Student: What is the target, and where does the binder sit?

Tutor: It is a tail assembly chaperone, or possibly one domain of it. The site is largely helical, mixing hydrophobic and polar side chains.

Student: The target sequence is: MREFTTSAKVAQQAGDGNKLPDVKFKLDKVEMTCRAPKDAQLAYLVAAASTSRTQEDQVAAVLDFFEQTLDPMSLRVFRKRLLDTDDEFDFSDAMGIFTHVVEEWSARPTGSGSDS

The starting binder, a nanobody, is: QVQLVESGGGLVQPGGSLRLSCAASGSLFGLYIHGWYRQAPGKQRELVAHITYNGRTNYADSVKGRFTISRDNAKNTVYLQMNSLKPEDTAVYYCNERFLLAGILRGYDPSEFTSWGQGTQVTVSS

Predicted complex (target, then binder):
């Protein structure tokens, strides 16, 4: 039987030059934090986007992204506002936040004119 | 299933204008970066412009000041306004979309996350 050990000790030896930073933003006046995702969480979102392209599936993937990456207090604020019928915060605002967070993680897009 | 449909091409005199449209269906528009590319006969396909959901744009030097990319999130549509057209702008124009997260994924082939339209012909001649 093959044994698998979690890799926390390996990370201490290797150095982590490719870690993504946490992203902070304000929803109105409330400070919010998206925590850096690990590779498995990114792979899950890629799979959801590449295998099913219905809008319903992609909406679910964006909501799962926030469930996975917002810290607990930020997630509570986000859900409370998004699910409140009287609140003007809606999914289009969440899409703007999603795009912002991913652009921060992409660092500075480089170059134009190259393609493939 | 994602579909990208270009329209608005045609024949126009030098100095004229055209507006290209690219309608995206079956995709959540905010997950993607959208772009316009063009390919003239005998040449390689080249970037014209791209736009993100938050409205950040980038243009090829040859079209700056003449072309404007924009988006309508309610209609899932990307536009290319082409002004002051020149004969060298003659090409087939393609729109594409690329999954936004592809820019931070390592070890993936970027072409796996890119969809292309069929293209629309733009001809600029006297």
């Amino acid at each position: 039987m093959r044994e698998f050990t979690t890799s926390a000790k390996v990370a201490q030896q290797a150095g982590d030059g490719n870690k993504l930073p946490d992203v902070k933003f304000k929803l109105d006046k409330v400070e919010m934090t998206c925590r850096a995702p690990k590779d498995a969480q990114l792979a899950y979102l890629v799979a959801a986007a590449s295998t099913s392209r219905t809008q319903e599936d992609q909406v679910a993937a964006v909501l799962d992204f926030f469930e996975q990456t917002l810290d607990p207090m930020s997630l509570r604020v986000f859900r409370k506002r998004l699910l409140d019928t009287d609140d003007e915060f809606d999914f289009s605002d969440a899409m703007g936040i999603f795009t912002h967070v991913v652009e921060e993680w992409s660092a500075r897009p480089t170059g134009s004119g190259s393609d493939s | 299933q994602v579909q990208l449909v270009e329209s608005g091409g045609g024949l126009v005199q030098p100095g004229g204008s055209l507006r290209l449209s690219c309608a995206a269906s079956g995709s959540l528009f905010g997950l993607y970066i959208h772009g316009w590319y063009r390919q003239a006969p005998g040449k390689q396909r080249e970037l014209v412009a791209h736009i993100t959901y938050n409205g950040r744009t980038n243009y090829a030097d040859s079209v700056k000041g003449r072309f404007t990319i924009s988006r309508d999130n309610a209609k899932n549509t990307v536009y290319l306004q082409m002004n002051s057209l020149k004969p060298e702008d003659t090409a087939v124009y393609y729109c594409n979309e690329r999954f936004l997260l592809a820019g931070i994924l390592r070890g993936y082939d970027p072409s796996e996350f890119t969809s292309w339209g069929q293209g629309t012909q733009v001809t600029v001649s006297s």

How should I read the results?

Tutor: Every structure and binding outcome here is computed, with nothing measured. Numbering runs sequentially along each chain, without an antibody scheme. Swaps are always in the binder, and each mutant is built on and compared with the current lead, initially the starting design.

Student: In CDR2, Tyr53 rests on target Met95, Gly96 and Thr99. How does predicted binding shift, if at all, with Tyr53→His?

Tutor: It shifts upward, making this the current lead. The binder repositions and His53 lies against target Glu103. A smaller ring that can donate hydrogen bonds probably suits that acidic neighbour.

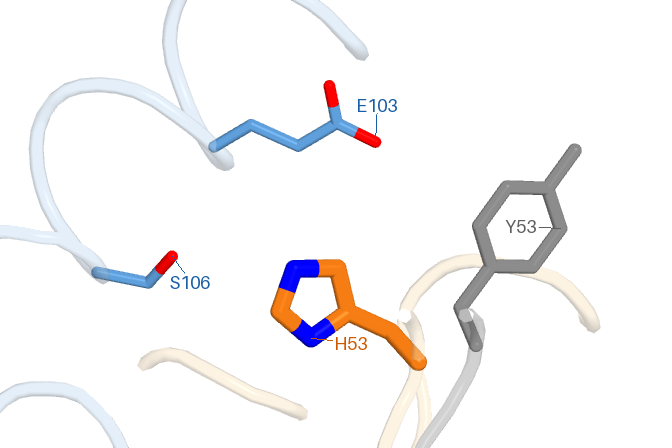
Tyr53→His near target Glu103 and Ser106, with the old side chain gray, the new one orange and target residues blue. Dashes in these pictures mark polar contacts in a single prediction; some don't hold up in repeat predictions, and the text doesn't count them.

Student: CDR1's Tyr32 hydrogen-bonds to the backbone of target Ala49, and His53 meets target Glu103. Does Tyr32→Phe/His53→Ser hurt?

Tutor: Yes, it hurts predicted binding. Phe32 moves against target Arg53 and Gln58, while Ser53 only grazes the target. Losing either the hydroxyl or the histidine ring could be responsible.

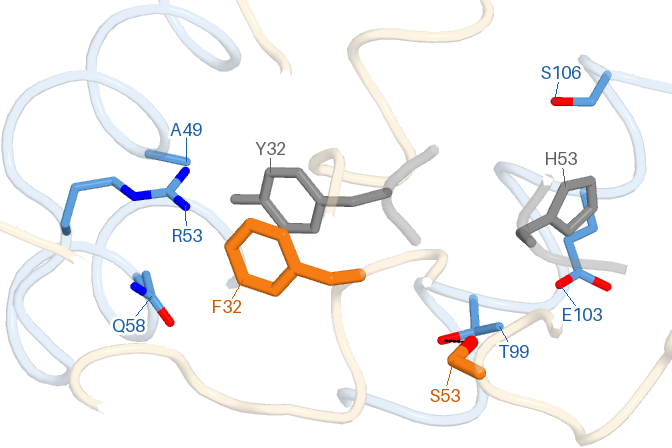
Tyr32→Phe/His53→Ser with target Ala49, Arg53, Gln58 and Glu103.

Student: Leu31 covers target Phe98, Thr99 and Val102. In CDR3, Ala102 brushes target Val46, and Phe113 covers target Val46, Ala47 and Ser50. Tell me if Leu31→Asp/Ala102→Leu/Phe113→Tyr compromises binding.

Tutor: Yes, severely in the prediction, which finds no reliable pose. A charge on a hydrophobic patch is a plausible cause, but the swaps can't be separated.

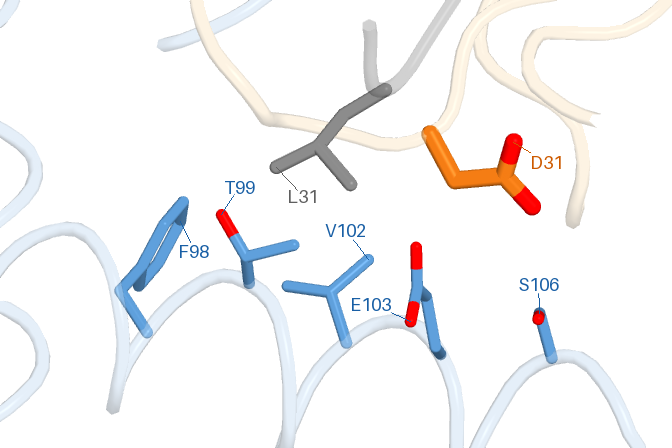
Leu31→Asp with target Phe98, Thr99 and Val102.

Student: Gly26 skims target Gln55 and Gln58, Tyr32 bonds to target Ala49, and Ile104 touches target Leu20, Leu42 and Trp105. How does binding shift with Gly26→Gln/Tyr32→Phe/Ile104→Leu?

Tutor: The prediction shifts upward, and all three enter the current lead. Gln26 grazes target Arg53, Phe32 meets target Ser50, and Leu104 touches target Leu20, Trp105 and Thr110. No swap can take sole credit, but Tyr32's hydrogen bond appears dispensable.

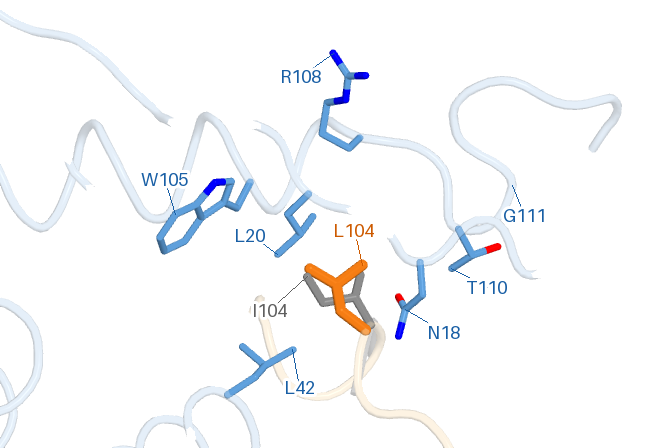
Ile104→Leu among target Leu20, Leu42, Trp105 and Thr110.

Student: Leu28 contacts target Ala49, Gln58 and Met95, with His53 still on target Glu103. Does Leu28→Tyr/His53→Ser hurt?

Tutor: Yes, modelled binding falls. Tyr28 spreads across target Gln55, Gln58, Val59 and Met95, and Ser53 hydrogen-bonds to target Glu103. However, binder Leu31 and Phe99 leave target Val102, which may offset those gains.

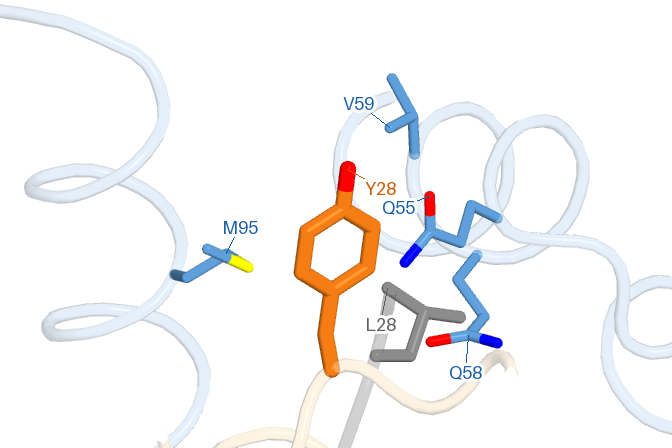
Leu28→Tyr with target Gln55, Gln58, Val59 and Met95.

Student: With His53 on target Glu103 and Ala102 just reaching target Val46, tell me if His53→Ser/Ala102→Leu compromises binding.

Tutor: Yes, predicted binding is badly compromised. The binder adopts a different pose, with Ser53 bonded to target Glu103 and Leu102 on target Ala49. Perhaps the larger leucine fits the earlier arrangement poorly.

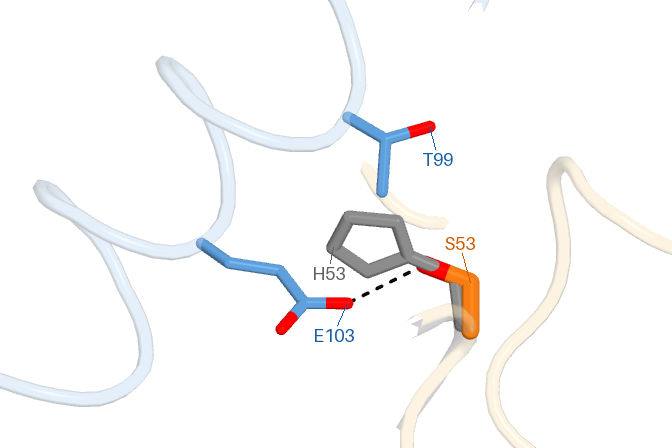
His53→Ser with target Thr99 and Glu103.

Student: Leu100 lies on target Val102 and Ser106, and His53 on target Glu103. Which way does His53→Ser/Leu100→Ala shift binding?

Tutor: Downward, by prediction. Both smaller side chains make only glancing contact, and binder Leu31 slips off target Thr99 and Val102. Reduced packing along that helix is a likely reason.

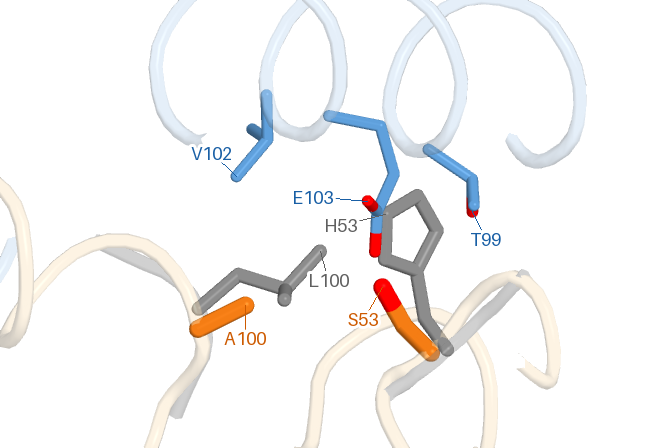
His53→Ser/Leu100→Ala with target Thr99, Val102 and Glu103.

Student: Thr52 has no stable contact, while His53 and Leu100 sit as before. Does Thr52→Asn/His53→Ser/Leu100→Ala hurt?

Tutor: Yes, computed binding is again below the current lead. Asn52 scarcely reaches target Glu103 and apparently can't make up for the two shortened side chains.

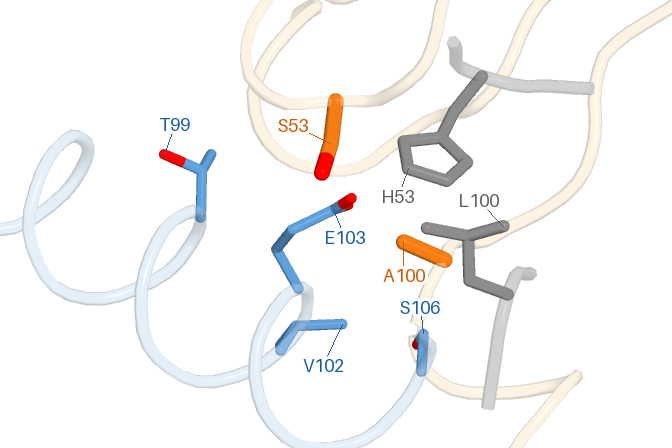
Leu100→Ala and His53→Ser with target Thr99, Val102 and Glu103.

Student: Leu31 covers target Phe98, Thr99 and Val102, Phe113 covers target Val46 and Ala47, and Ser115 skims target Ser50 and Arg53. Tell me if Leu31→Ile/Phe113→Pro/Ser115→Asn compromises binding.

Tutor: Yes, the predicted loss is large. Ile31 keeps leucine's partners, but Pro113 and Asn115 have no lasting contact. Proline is my main suspect, since it removes an aromatic ring and constrains the backbone.

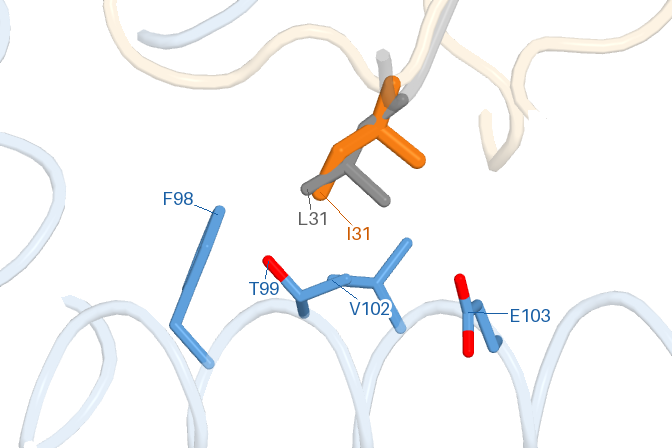
Leu31→Ile with target Phe98, Thr99 and Val102.

Student: How does binding shift with His53→Ser alone, replacing the ring on target Glu103?

Tutor: It shifts downward in the model. Ser53 only brushes target Thr99, and binder Leu31 leaves target Thr99 and Val102. Histidine seems to steady the pose, so its removal could explain much of the loss in the earlier serine mutants.

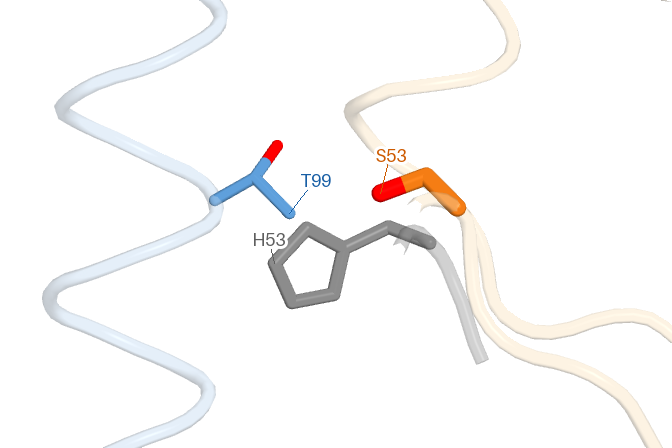
His53→Ser beside target Thr99.

Student: Leu28 touches target Ala49, Gln58 and Met95, and Leu101 touches target Leu42, Val102, Trp105 and Ser106. Does Leu28→Tyr/Leu101→Ala hurt?

Tutor: No, it helps predicted binding and becomes the current lead. Tyr28 covers target Gln55, Val59 and Met95, and its backbone bonds to target Gln58. The backbones of binder Ser25 and Ser27 bond to target Gln55, while Ala101 keeps only target Val102. Better CDR1 anchoring may outweigh that lost packing, though neither swap is tested alone.

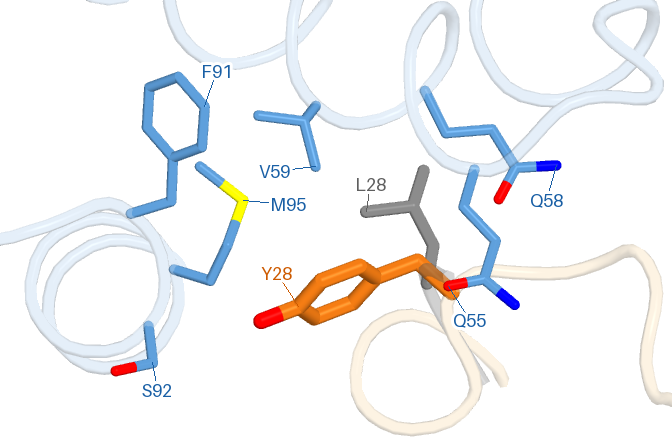
Leu28→Tyr with target Gln55, Gln58, Val59 and Met95.

Student: Ser115 now has no consistent contact. Tell me if Ser115→Tyr compromises binding.

Tutor: No, predicted binding is intact but about the same, so the current lead stays. Tyr115 rests on target Ser50 and hydrogen-bonds to its backbone, yet these contacts bring no evident benefit.

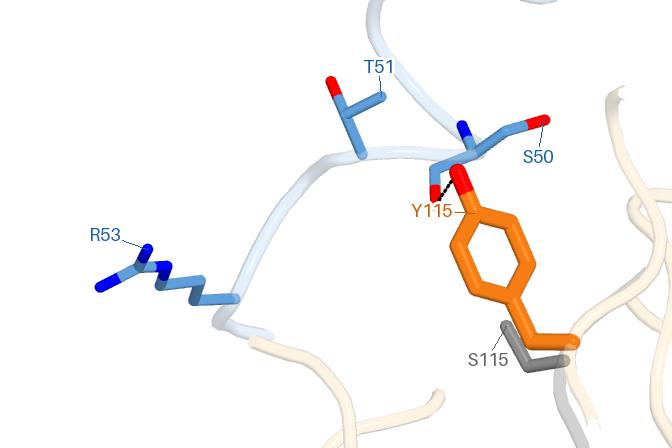
Ser115→Tyr with target Ser50, Thr51 and Arg53.

Student: Ser27's backbone bonds to target Gln55, Leu31 contacts target Gln58, Val62, Met95 and Phe98, and Leu100 covers target Thr99 and Val102. How does Ser27→Gly/Leu31→Glu/Leu100→Glu shift binding?

Tutor: Sharply downward, as modelled. Gly27 loses its bond and Glu100 disengages. Glu31 hydrogen-bonds to target Thr99 but sits against target Met95 and Phe98. Charges probably pay too much to shed water on this hydrophobic surface, though glycine may contribute.

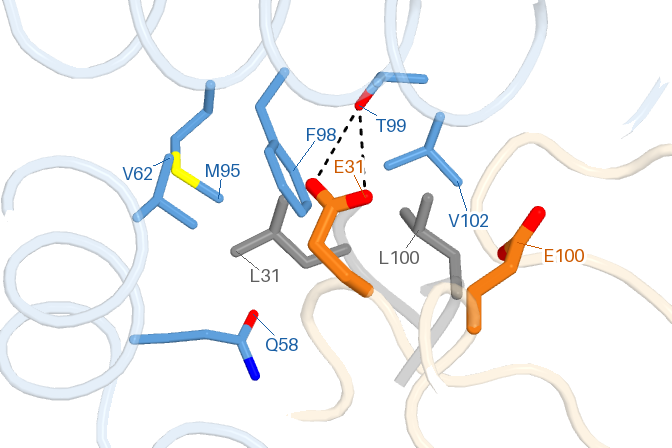
Leu31→Glu and Leu100→Glu with target Met95, Phe98, Thr99 and Val102.

Student: Binder Phe99 nestles among target Leu45, Val46, Ala49 and Phe98, while Ser115 is free. Does Phe99→Lys/Ser115→Lys hurt?

Tutor: Yes, predicted binding drops steeply. Lys115 only grazes target Thr51. Lys99 bonds to the backbone of target Val46 but loses target Leu45 and Phe98, and CDR1's bonds to target Gln55 and Gln58 break. A flexible, charged chain likely fills that hydrophobic spot poorly.

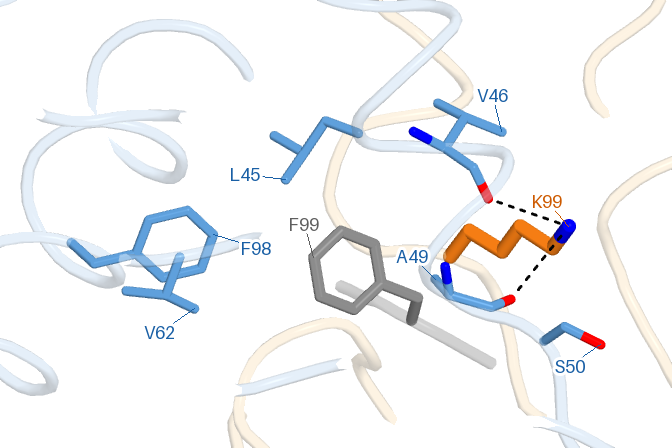
Phe99→Lys among target Leu45, Val46, Ala49 and Phe98.

Student: Gln26 skims the target from Arg53 to Gln58, Tyr28 covers target Gln55, Val59 and Met95, and Ala102 brushes target Val46. Tell me if Gln26→Gly/Tyr28→Leu/Ala102→Leu compromises binding.

Tutor: Yes, the prediction is far poorer. Leu28 misses target Met95, binder Leu31 leaves target Val62, and binder Ser25 loses its bond. Gly26 and Leu102 remain marginal. These modest changes don't fully explain the drop, though every mutant with Leu102 fares badly.

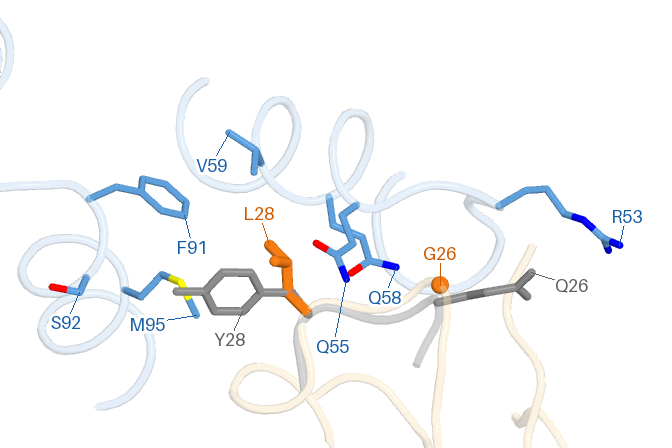
Tyr28→Leu and Gln26→Gly with target Arg53, Gln55, Gln58 and Met95.

Student: Phe32 now leans on target Gln58. How does binding shift with Phe32→Ile?

Tutor: Far downward in the prediction, with no trustworthy pose. That contact alone hardly explains it. Tyrosine and phenylalanine both support a pose, so a ring here may shape the binder's loops.

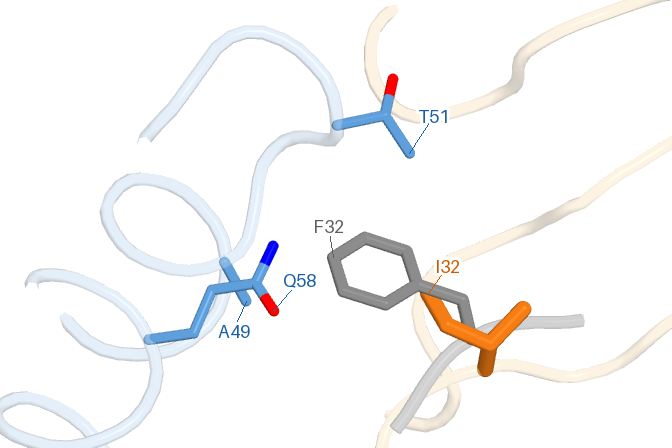
Phe32→Ile with target Ala49, Thr51 and Gln58.

Student: Tyr28 spans target Gln55, Val59 and Met95. Does Tyr28→Asp hurt?

Tutor: Yes, it greatly hurts computed binding. Asp28 holds no contact, and binder Ser25 and Ser27 release target Gln55. Leucine and tyrosine both offer nonpolar surface here, which a short, charged aspartate presumably can't replace.

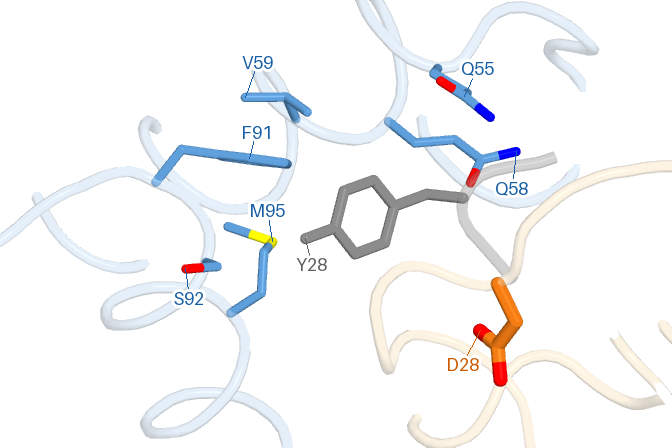
Tyr28→Asp with target Gln55, Val59 and Met95.

Student: Ser27 bonds through its backbone to target Gln55. Tell me if Ser27→Gln compromises binding.

Tutor: Yes, predicted binding weakens. Gln27 lies against target Gln58, and the bonds from binder positions 25 and 27 to target Gln55 disappear. The longer side chain may nudge that backbone out of line.

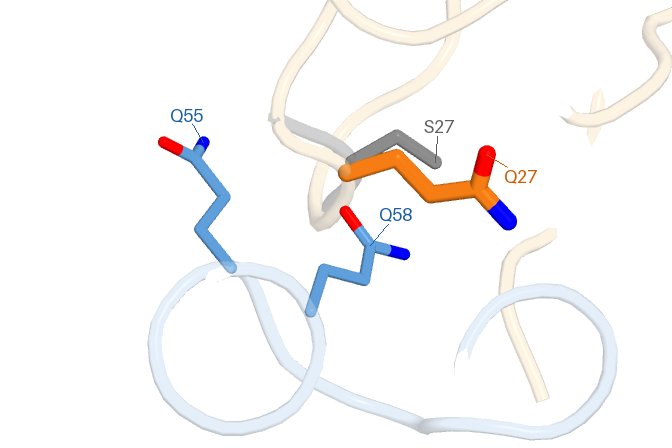
Ser27→Gln with target Gln55 and Gln58.

Student: Which design is best overall?

Tutor: The one carrying Gly26→Gln/Leu28→Tyr/Tyr32→Phe/Tyr53→His/Leu101→Ala/Ile104→Leu. It is predicted to bind far better than the start, with a confidently modelled interface. Its sequence is: QVQLVESGGGLVQPGGSLRLSCAASQSYFGLFIHGWYRQAPGKQRELVAHITHNGRTNYADSVKGRFTISRDNAKNTVYLQMNSLKPEDTAVYYCNERFLAAGLLRGYDPSEFTSWGQGTQVTVSS

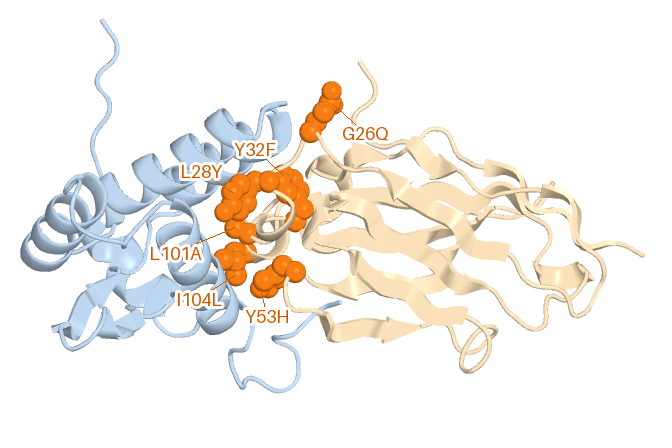
The final complex, with the target pale blue, the binder pale orange and side chains that differ from the start as orange spheres.

Student: What does this target want from a binder?

Tutor: The predictions favor hydrophobic coverage of its helices, flanked by hydrogen bonds. In CDR1, that means Tyr28 over target Val59 and Met95, Leu31 against target Val62 and Phe98, an aromatic ring at 32, and serine at 27 with its backbone bonded to target Gln55. In CDR2, they favor His53 beside target Glu103 over tyrosine or serine.

In CDR3, they favor Phe99 and Phe113 around target Val46, Leu100 on target Val102, and Leu104 and Leu105 near target Leu42. Alanine suffices at binder position 101, and tyrosine at 115 adds little.

They disfavor aspartate at binder position 28, isoleucine at 32 and glutamine at 27. Charges at 31, 99 or 100, leucine at 102 and proline at 113 also look best avoided, although that evidence comes only from combined swaps.